User: The target is a DUF2922 domain-containing protein from Bacillota.

Target sequence: MITTKTTTLQLEFVDPAGTAVTYALKDPKDGLDRAAVEAAAKNIIDNKVFATKDGDLASLKESRIVTRQVESIDA

Starting binder: SLYVNLGGFNVYLELRDGKAFLVVYDKDGKFIYEKEQKPNSTVAEIRYKDKNYYAVASKDGNVYLLNSDGEILAKKRFKDFQ

Modelled complex:
């Protein structure tokens, strides 16, 4: 049985209109702590790195580590 | 073409068929990635030496290099290049 595993950091932001947008960053470091994620998200907001069609991002709604595992049936 | 050197990558804004593209090359001129620019922000995903980076062209003319942890590694303005 062959297994592949991918990990992404998902940062879900909202703009002032309440529109949510999520950015996925592949292969974050192991053990990435909450404080580091919150600091990175704050810098992203403060520097206006990302935006929606409705404006600049206002806050981080949620951050997630998402793991996807693929198992080969042929193995 | 307007370009900046960003963390060892060369990032260009290129017009093609009336559309703007964010195009990334490494320091040796090897093509890495391209993406059509969006009105608000544009993200180019860079895979380099087994790590992921993100070049982000913001709508205010700044270009950022992010790592996979969301950290800003470099910031440049296209205007500062001229």
């Amino acid at each position: 049985m062959i297994t592949t595993k991918t990990t992404t950091l998902q940062l879900e932001f909202v703009d002032p209109a309440g529109t949510a947008v999520t950015y996925a960053l592949k292969d974050p470091k192991d053990g990435l702590d909450r404080a580091a994620v919150e600091a990175a998200a704050k810098n992203i907001i403060d520097n206006k790195v990302f935006a929606t069609k409705d404006g600049d991002l206002a806050s981080l709604k949620e951050s997630r580590i998402v793991t996807r595992q693929v198992e080969s049936i042929d193995a | 073409s307007l370009y900046v050197n960003l963390g060892g990558f060369n990032v260009y804004l290129e017009l093609r068929d009336g559309k703007a593209f964010l195009v990334v090359y490494d320091k040796d001129g090897k093509f890495i990635y391209e993406k059509e620019q969006k009105p608000n922000s544009t993200v180019a995903e860079i895979r380099y030496k087994d790590k992921n980076y993100y070049a982000v062209a913001s709508k205010d003319g700044n270009v950022y290099l992010l790592n996979s942890d969301g950290e800003i590694l470099a910031k440049k303005r296209f205007k500062d290049f001229q």

Model: All structures and binding outcomes here are computed estimates, untested by experiment.

User: The first round makes binder replacements S58R and L66I. S58 grazes target K48 and V49; L66 rests on target F50. Where does the variant stand against the start?

Model: Far ahead in predicted binding, so it becomes the template. R58 forms a salt bridge with target D56, hydrogen-bonds to K48's backbone and lies against A51. I66 keeps the F50 contact. Arginine's reach and charge probably help, though this round cannot separate the replacements.

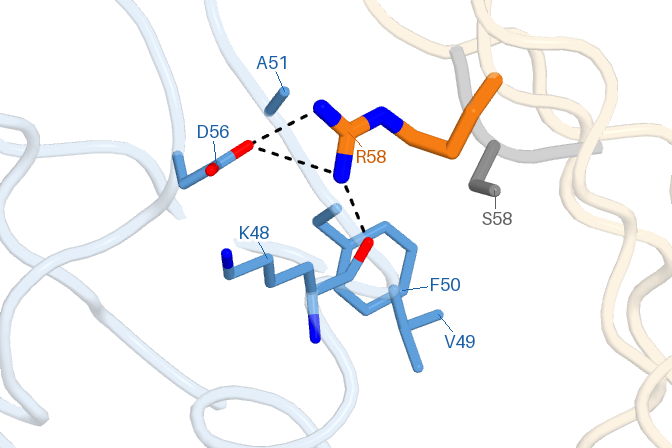
S58R beside target K48, A51 and D56, with the old side chain gray, the new orange and target residues blue. Each close-up shows one of several predicted models, with close polar atoms joined by dashes; the description keeps to bonds found in a majority of the models.

User: Binder S41 bonds to target A51's backbone, and D69 to target K29's while touching L32. Is S41A with D69L an upgrade?

Model: No, it's a large predicted downgrade. A41 only brushes target A51, while L69 meets target P28, K29 and L32. Neither new side chain can hydrogen-bond, which may explain the loss.

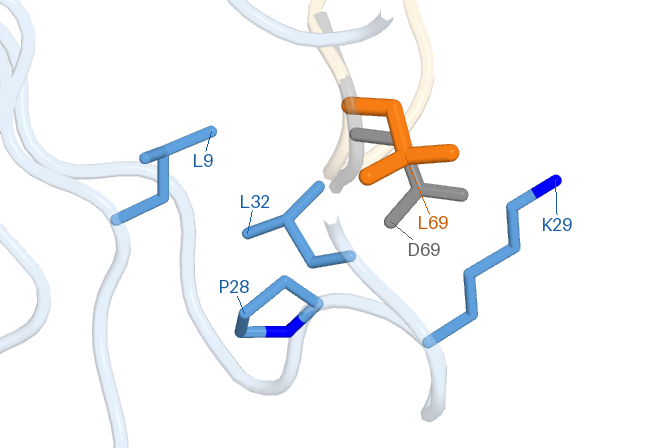
D69L beside target P28, K29 and L32.

User: Binder E45 pairs with target K26, N52 bonds to target K26 and D27, and G70 skims target L25, A40 and I44. Claim: E45H, N52L and G70E improve binding. Agree or disagree?

Model: Disagree; predicted binding is far worse. No reliable pose emerges, so disruption of the polar contacts is only a plausible cause.

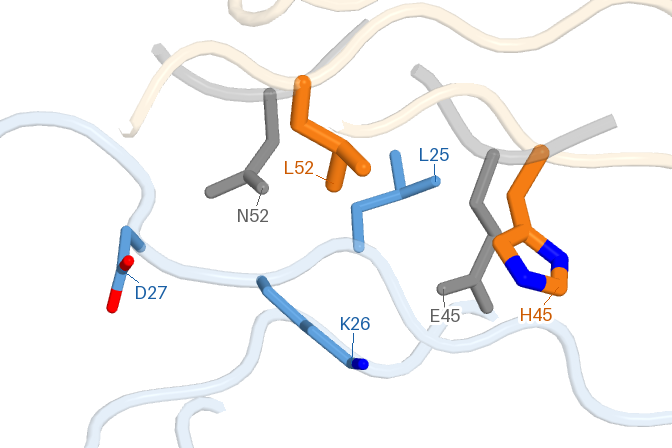
E45H and N52L overlaid on the earlier pose, near target K26 and D27.

User: Binder N40 contacts target A51 and T52, N67 grazes target L25, and I72 meets target N43, N47 and V49. Does binding improve with N40D, N67I and I72M?

Model: No, it declines sharply in the model. D40 shifts to target K53, I67 stays marginal, and M72 keeps only target N47. Lost packing may contribute.

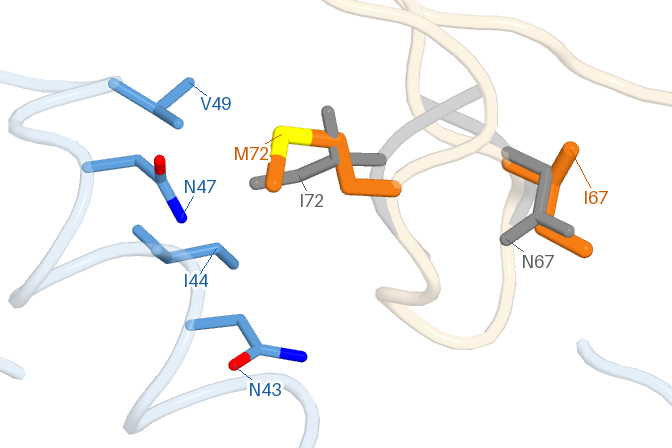
I72M and N67I with target N43, N47 and V49.

User: Where does N40K alone stand, changing that neighbor of target A51 and T52?

Model: Behind the template, as predicted from its structure. K40 retains only target T52, and its positive charge may sit poorly near target K53.

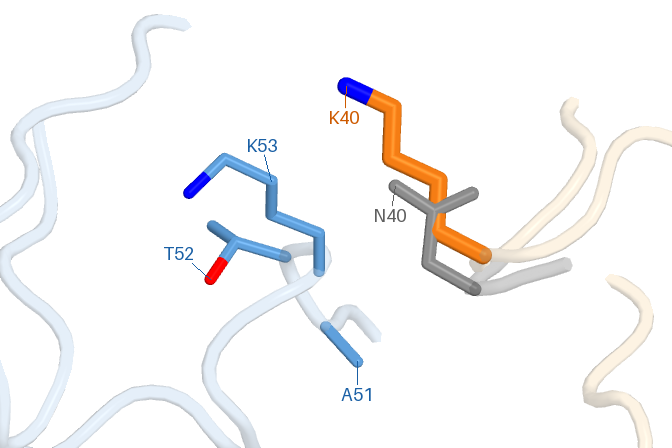
N40K beside target A51, T52 and K53.

User: Is N40T with R58E and K79E an upgrade? N40 touches target A51 and T52, R58 engages target K48, A51 and D56, and K79 has no steady partner.

Model: No, it's a predicted downgrade. T40 meets target T52 and K53, E79 stays unengaged, and E58 loses arginine's bonds, perhaps repelled by target D56. Binder V43 also leaves target F50.

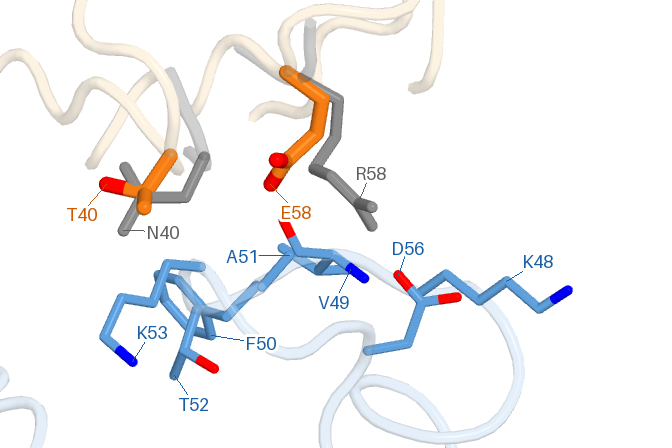
R58E and N40T near target A51, T52, K53 and D56.

User: Claim: N40A, at the same spot against target A51 and T52, binds better. Agree?

Model: Agree, it's predicted to bind better, and it becomes the template. Binder A40 touches target T52, S41 gains a backbone-to-backbone hydrogen bond with target A51, and I66 reaches target L25. A small side chain may let the loops settle closer.

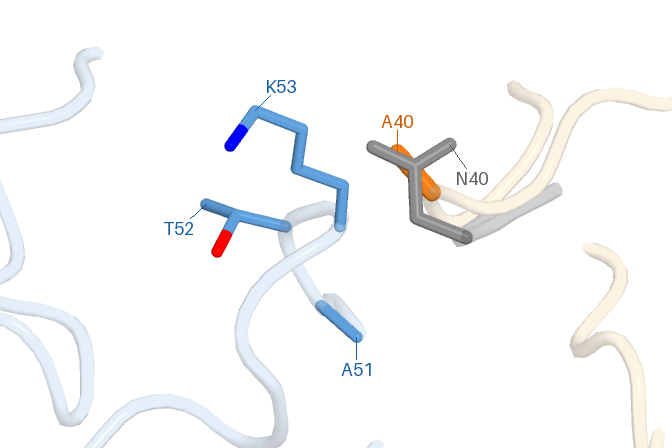
N40A beside target A51, T52 and K53.

User: Do R58E, S68E and G70E improve binding? R58 pairs with target D56, S68 bonds to target K26's backbone, and G70 lies near target L25.

Model: No, expected binding falls steeply, with no dependable pose. Charge repulsion or crowding where glycine sat could be responsible.

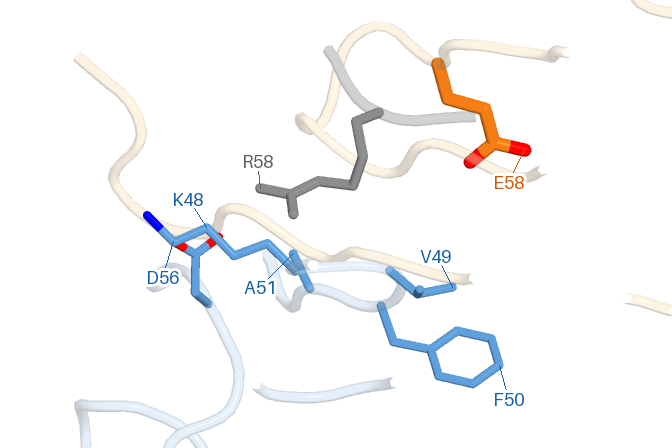
R58E overlaid on the earlier pose, near target K48 and D56.

User: Binder I66 sits against target L25 and F50. Where does I66L stand?

Model: Level in the predictions, so the template keeps I66. L66 contacts target V49 and F50, and either hydrophobic shape seems to suit this patch. That points to S58R as the source of the first round's gain.

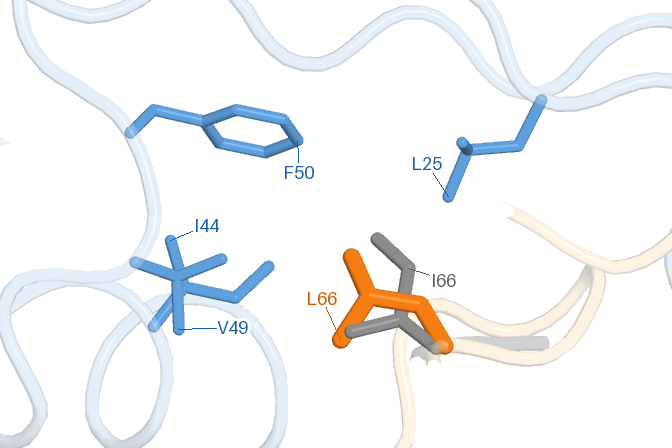
I66L among target L25, V49 and F50.

User: Is E45Y with I66Y and K75T an upgrade? E45 pairs with target K26, I66 touches target L25 and F50, and K75 brushes target N47.

Model: No, it's a severe predicted downgrade, without a trustworthy pose. Tyrosine cannot preserve the salt bridge at 45 and may be too bulky at 66.

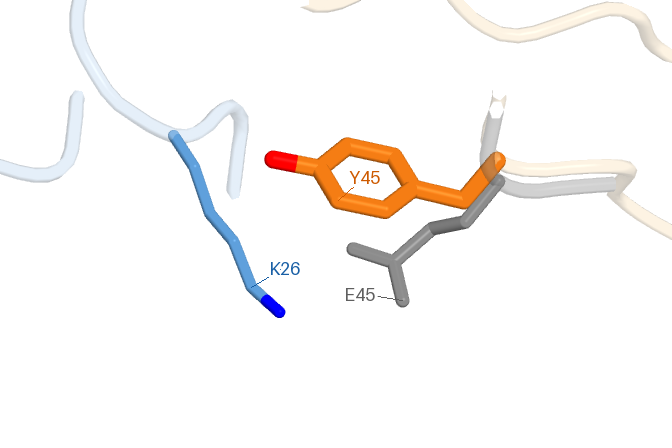
E45Y overlaid on the earlier pose, beside target K26.

User: Binder V43 leans on target F50, and R58 holds target K48 and D56. Claim: V43N with R58E binds better. Agree?

Model: Disagree; modeled binding is much worse, and the binder's placement is uncertain. A polar amide beside an aromatic ring may compound the charge reversal.

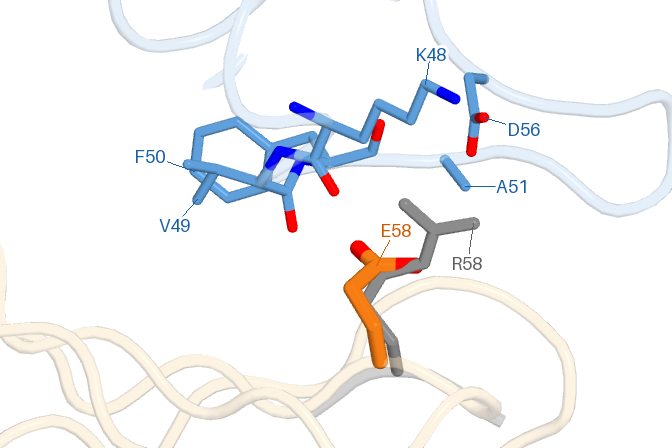
R58E with target K48, F50 and D56.

User: Binder I72 nestles against target N43, N47 and V49. Does I72S improve binding?

Model: No, predicted binding declines greatly. S72 hardly reaches those residues, and binder S68 switches its bond from target K26's backbone to D27's. Serine seems too small and polar to fill isoleucine's place against the target helix.

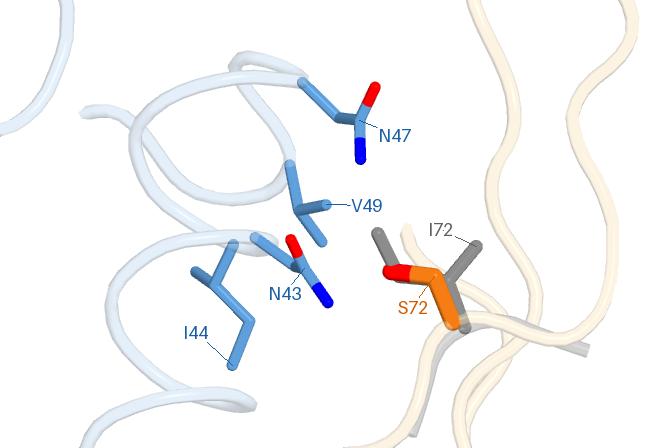
I72S beside target N43, N47 and V49.

User: Binder Y64 bonds to target N47's backbone and touches N47, K48 and V49. Where does Y64R stand?

Model: About level in the model, so the template stays. R64 preserves the backbone bond and the V49 contact, while binder K75 gains a bond to target N47. Arginine's long stem and hydrogen-bonding tip apparently stand in for tyrosine.

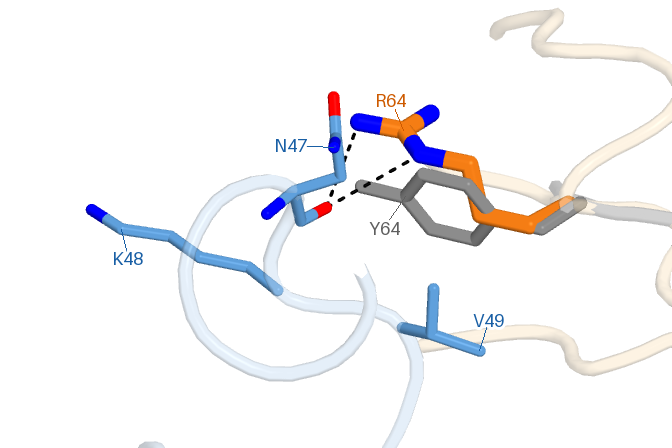
Y64R beside target N47, K48 and V49.

User: Is S41W with R58I and S68W an upgrade? The old residues bond to the backbones of target A51, K48 and K26, respectively.

Model: No, it's a major computed downgrade, and no convincing complex forms. Tryptophans may crowd the loops, and isoleucine cannot pair with target D56.

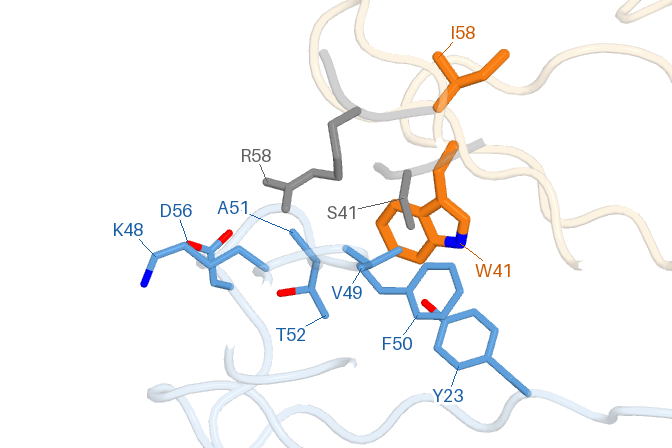
S41W and R58I with target Y23, A51 and D56.

User: Binder A20 and Y33 lack steady target contacts, while I66 meets target L25 and F50. Claim: A20R, Y33S and I66L improve binding. Agree?

Model: Agree, predicted binding is better, and all three enter the template. L66 touches target I44, V49 and F50; R20 and S33 remain unengaged. Since I66L alone is neutral, the contacts don't clearly explain the gain.

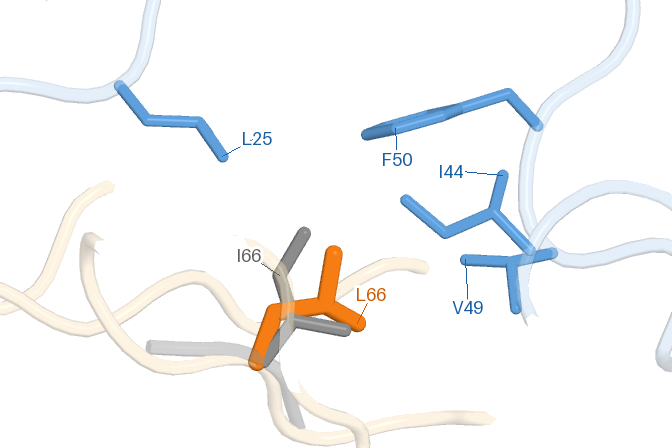
I66L among target I44, V49 and F50.

User: Do A40M, Y54R and G70K improve binding? Binder A40 touches target T52, Y54 covers target L25 and bonds to K26's backbone, and G70 skims target L25.

Model: No, modeled binding drops heavily, leaving the pose unresolved. Long, charged side chains may fit badly around hydrophobic target L25.

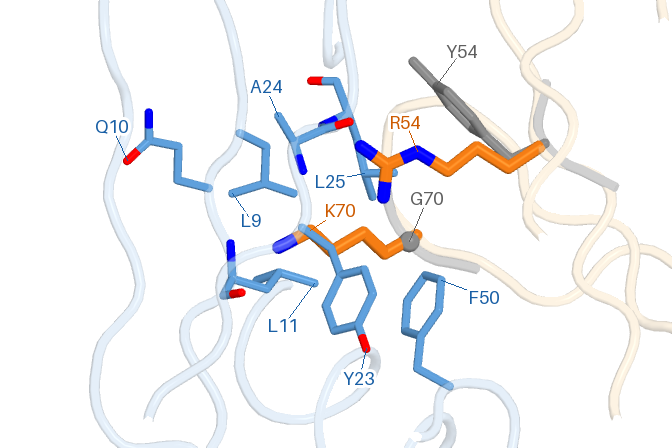
G70K and Y54R overlaid on the earlier pose, near target L9, L25 and F50.

User: Where does R58Y with I72L stand? R58 pairs with target D56, and I72 contacts target N43, N47 and V49.

Model: Far behind the template in the predictions. Y58 bonds to the backbones of target V49 and A51 but lacks the salt bridge. L72 loses target N43, and binder V43 loses target F50. The new bonds apparently cannot compensate.

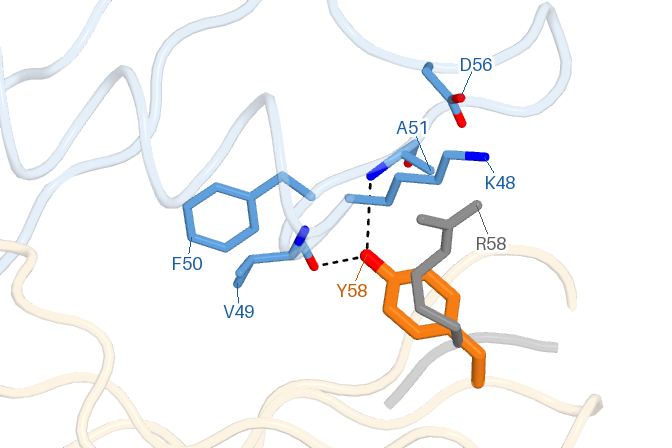
R58Y beside target V49, A51 and D56.

User: Is S41E with Y64M an upgrade? S41 engages target F50 and A51, and Y64 engages target N47 and V49.

Model: No, it's a predicted downgrade. E41 gains a hydrogen bond to target Y23 but loses the backbone-to-backbone link with A51. M64 keeps target V49 without bonding to N47. Those backbone bonds may matter more than the added contact.

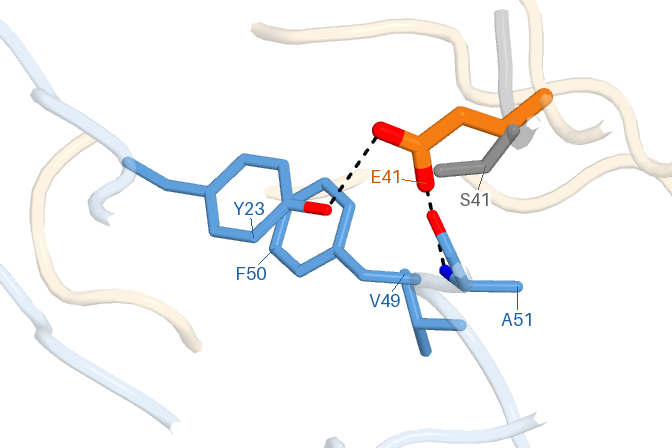
S41E beside target Y23, F50 and A51.

User: Which design ranks best overall?

Model: The template carrying A20R, Y33S, N40A and S58R, with position 66 back to leucine. It is predicted to bind far better than the start, with a confidently modeled interface.

Final binder: SLYVNLGGFNVYLELRDGKRFLVVYDKDGKFISEKEQKPASTVAEIRYKDKNYYAVARKDGNVYLLNSDGEILAKKRFKDFQ

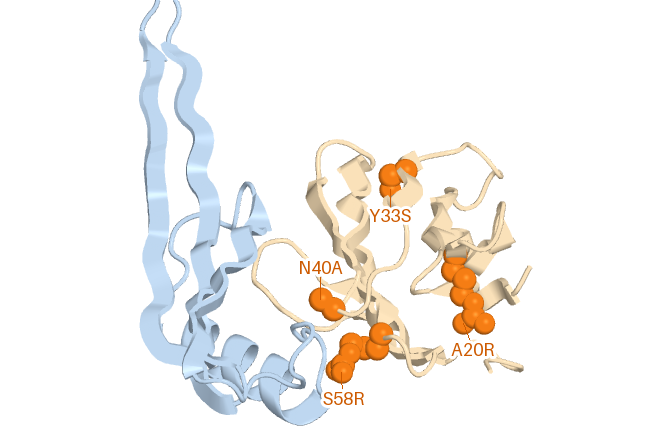
The final complex, with the target pale blue, the binder pale orange and side chains differing from the start as orange spheres.

User: What does this target want from a binder?

Model: The predictions favor a hydrophobic center, with binder V43, Y54, V56 and leucine or isoleucine at 66 covering target L25, V49 and F50. Beside it, they favor binder I72 against target N43 and N47.

Around that center, they favor complementary charges: binder R58, E45 and R47 opposite target D56, K26 and D27, respectively. Binder S41, N52, Y54, S68, D69 and tyrosine or arginine at 64 hydrogen-bond to the target's backbone, and alanine suits binder position 40.

They disfavor serine at binder 72 and lysine at 40. Acidic residues at 58, large charged ones at 70 and replacements that sacrifice backbone bonds also look unfavorable, though that evidence comes from combined replacements.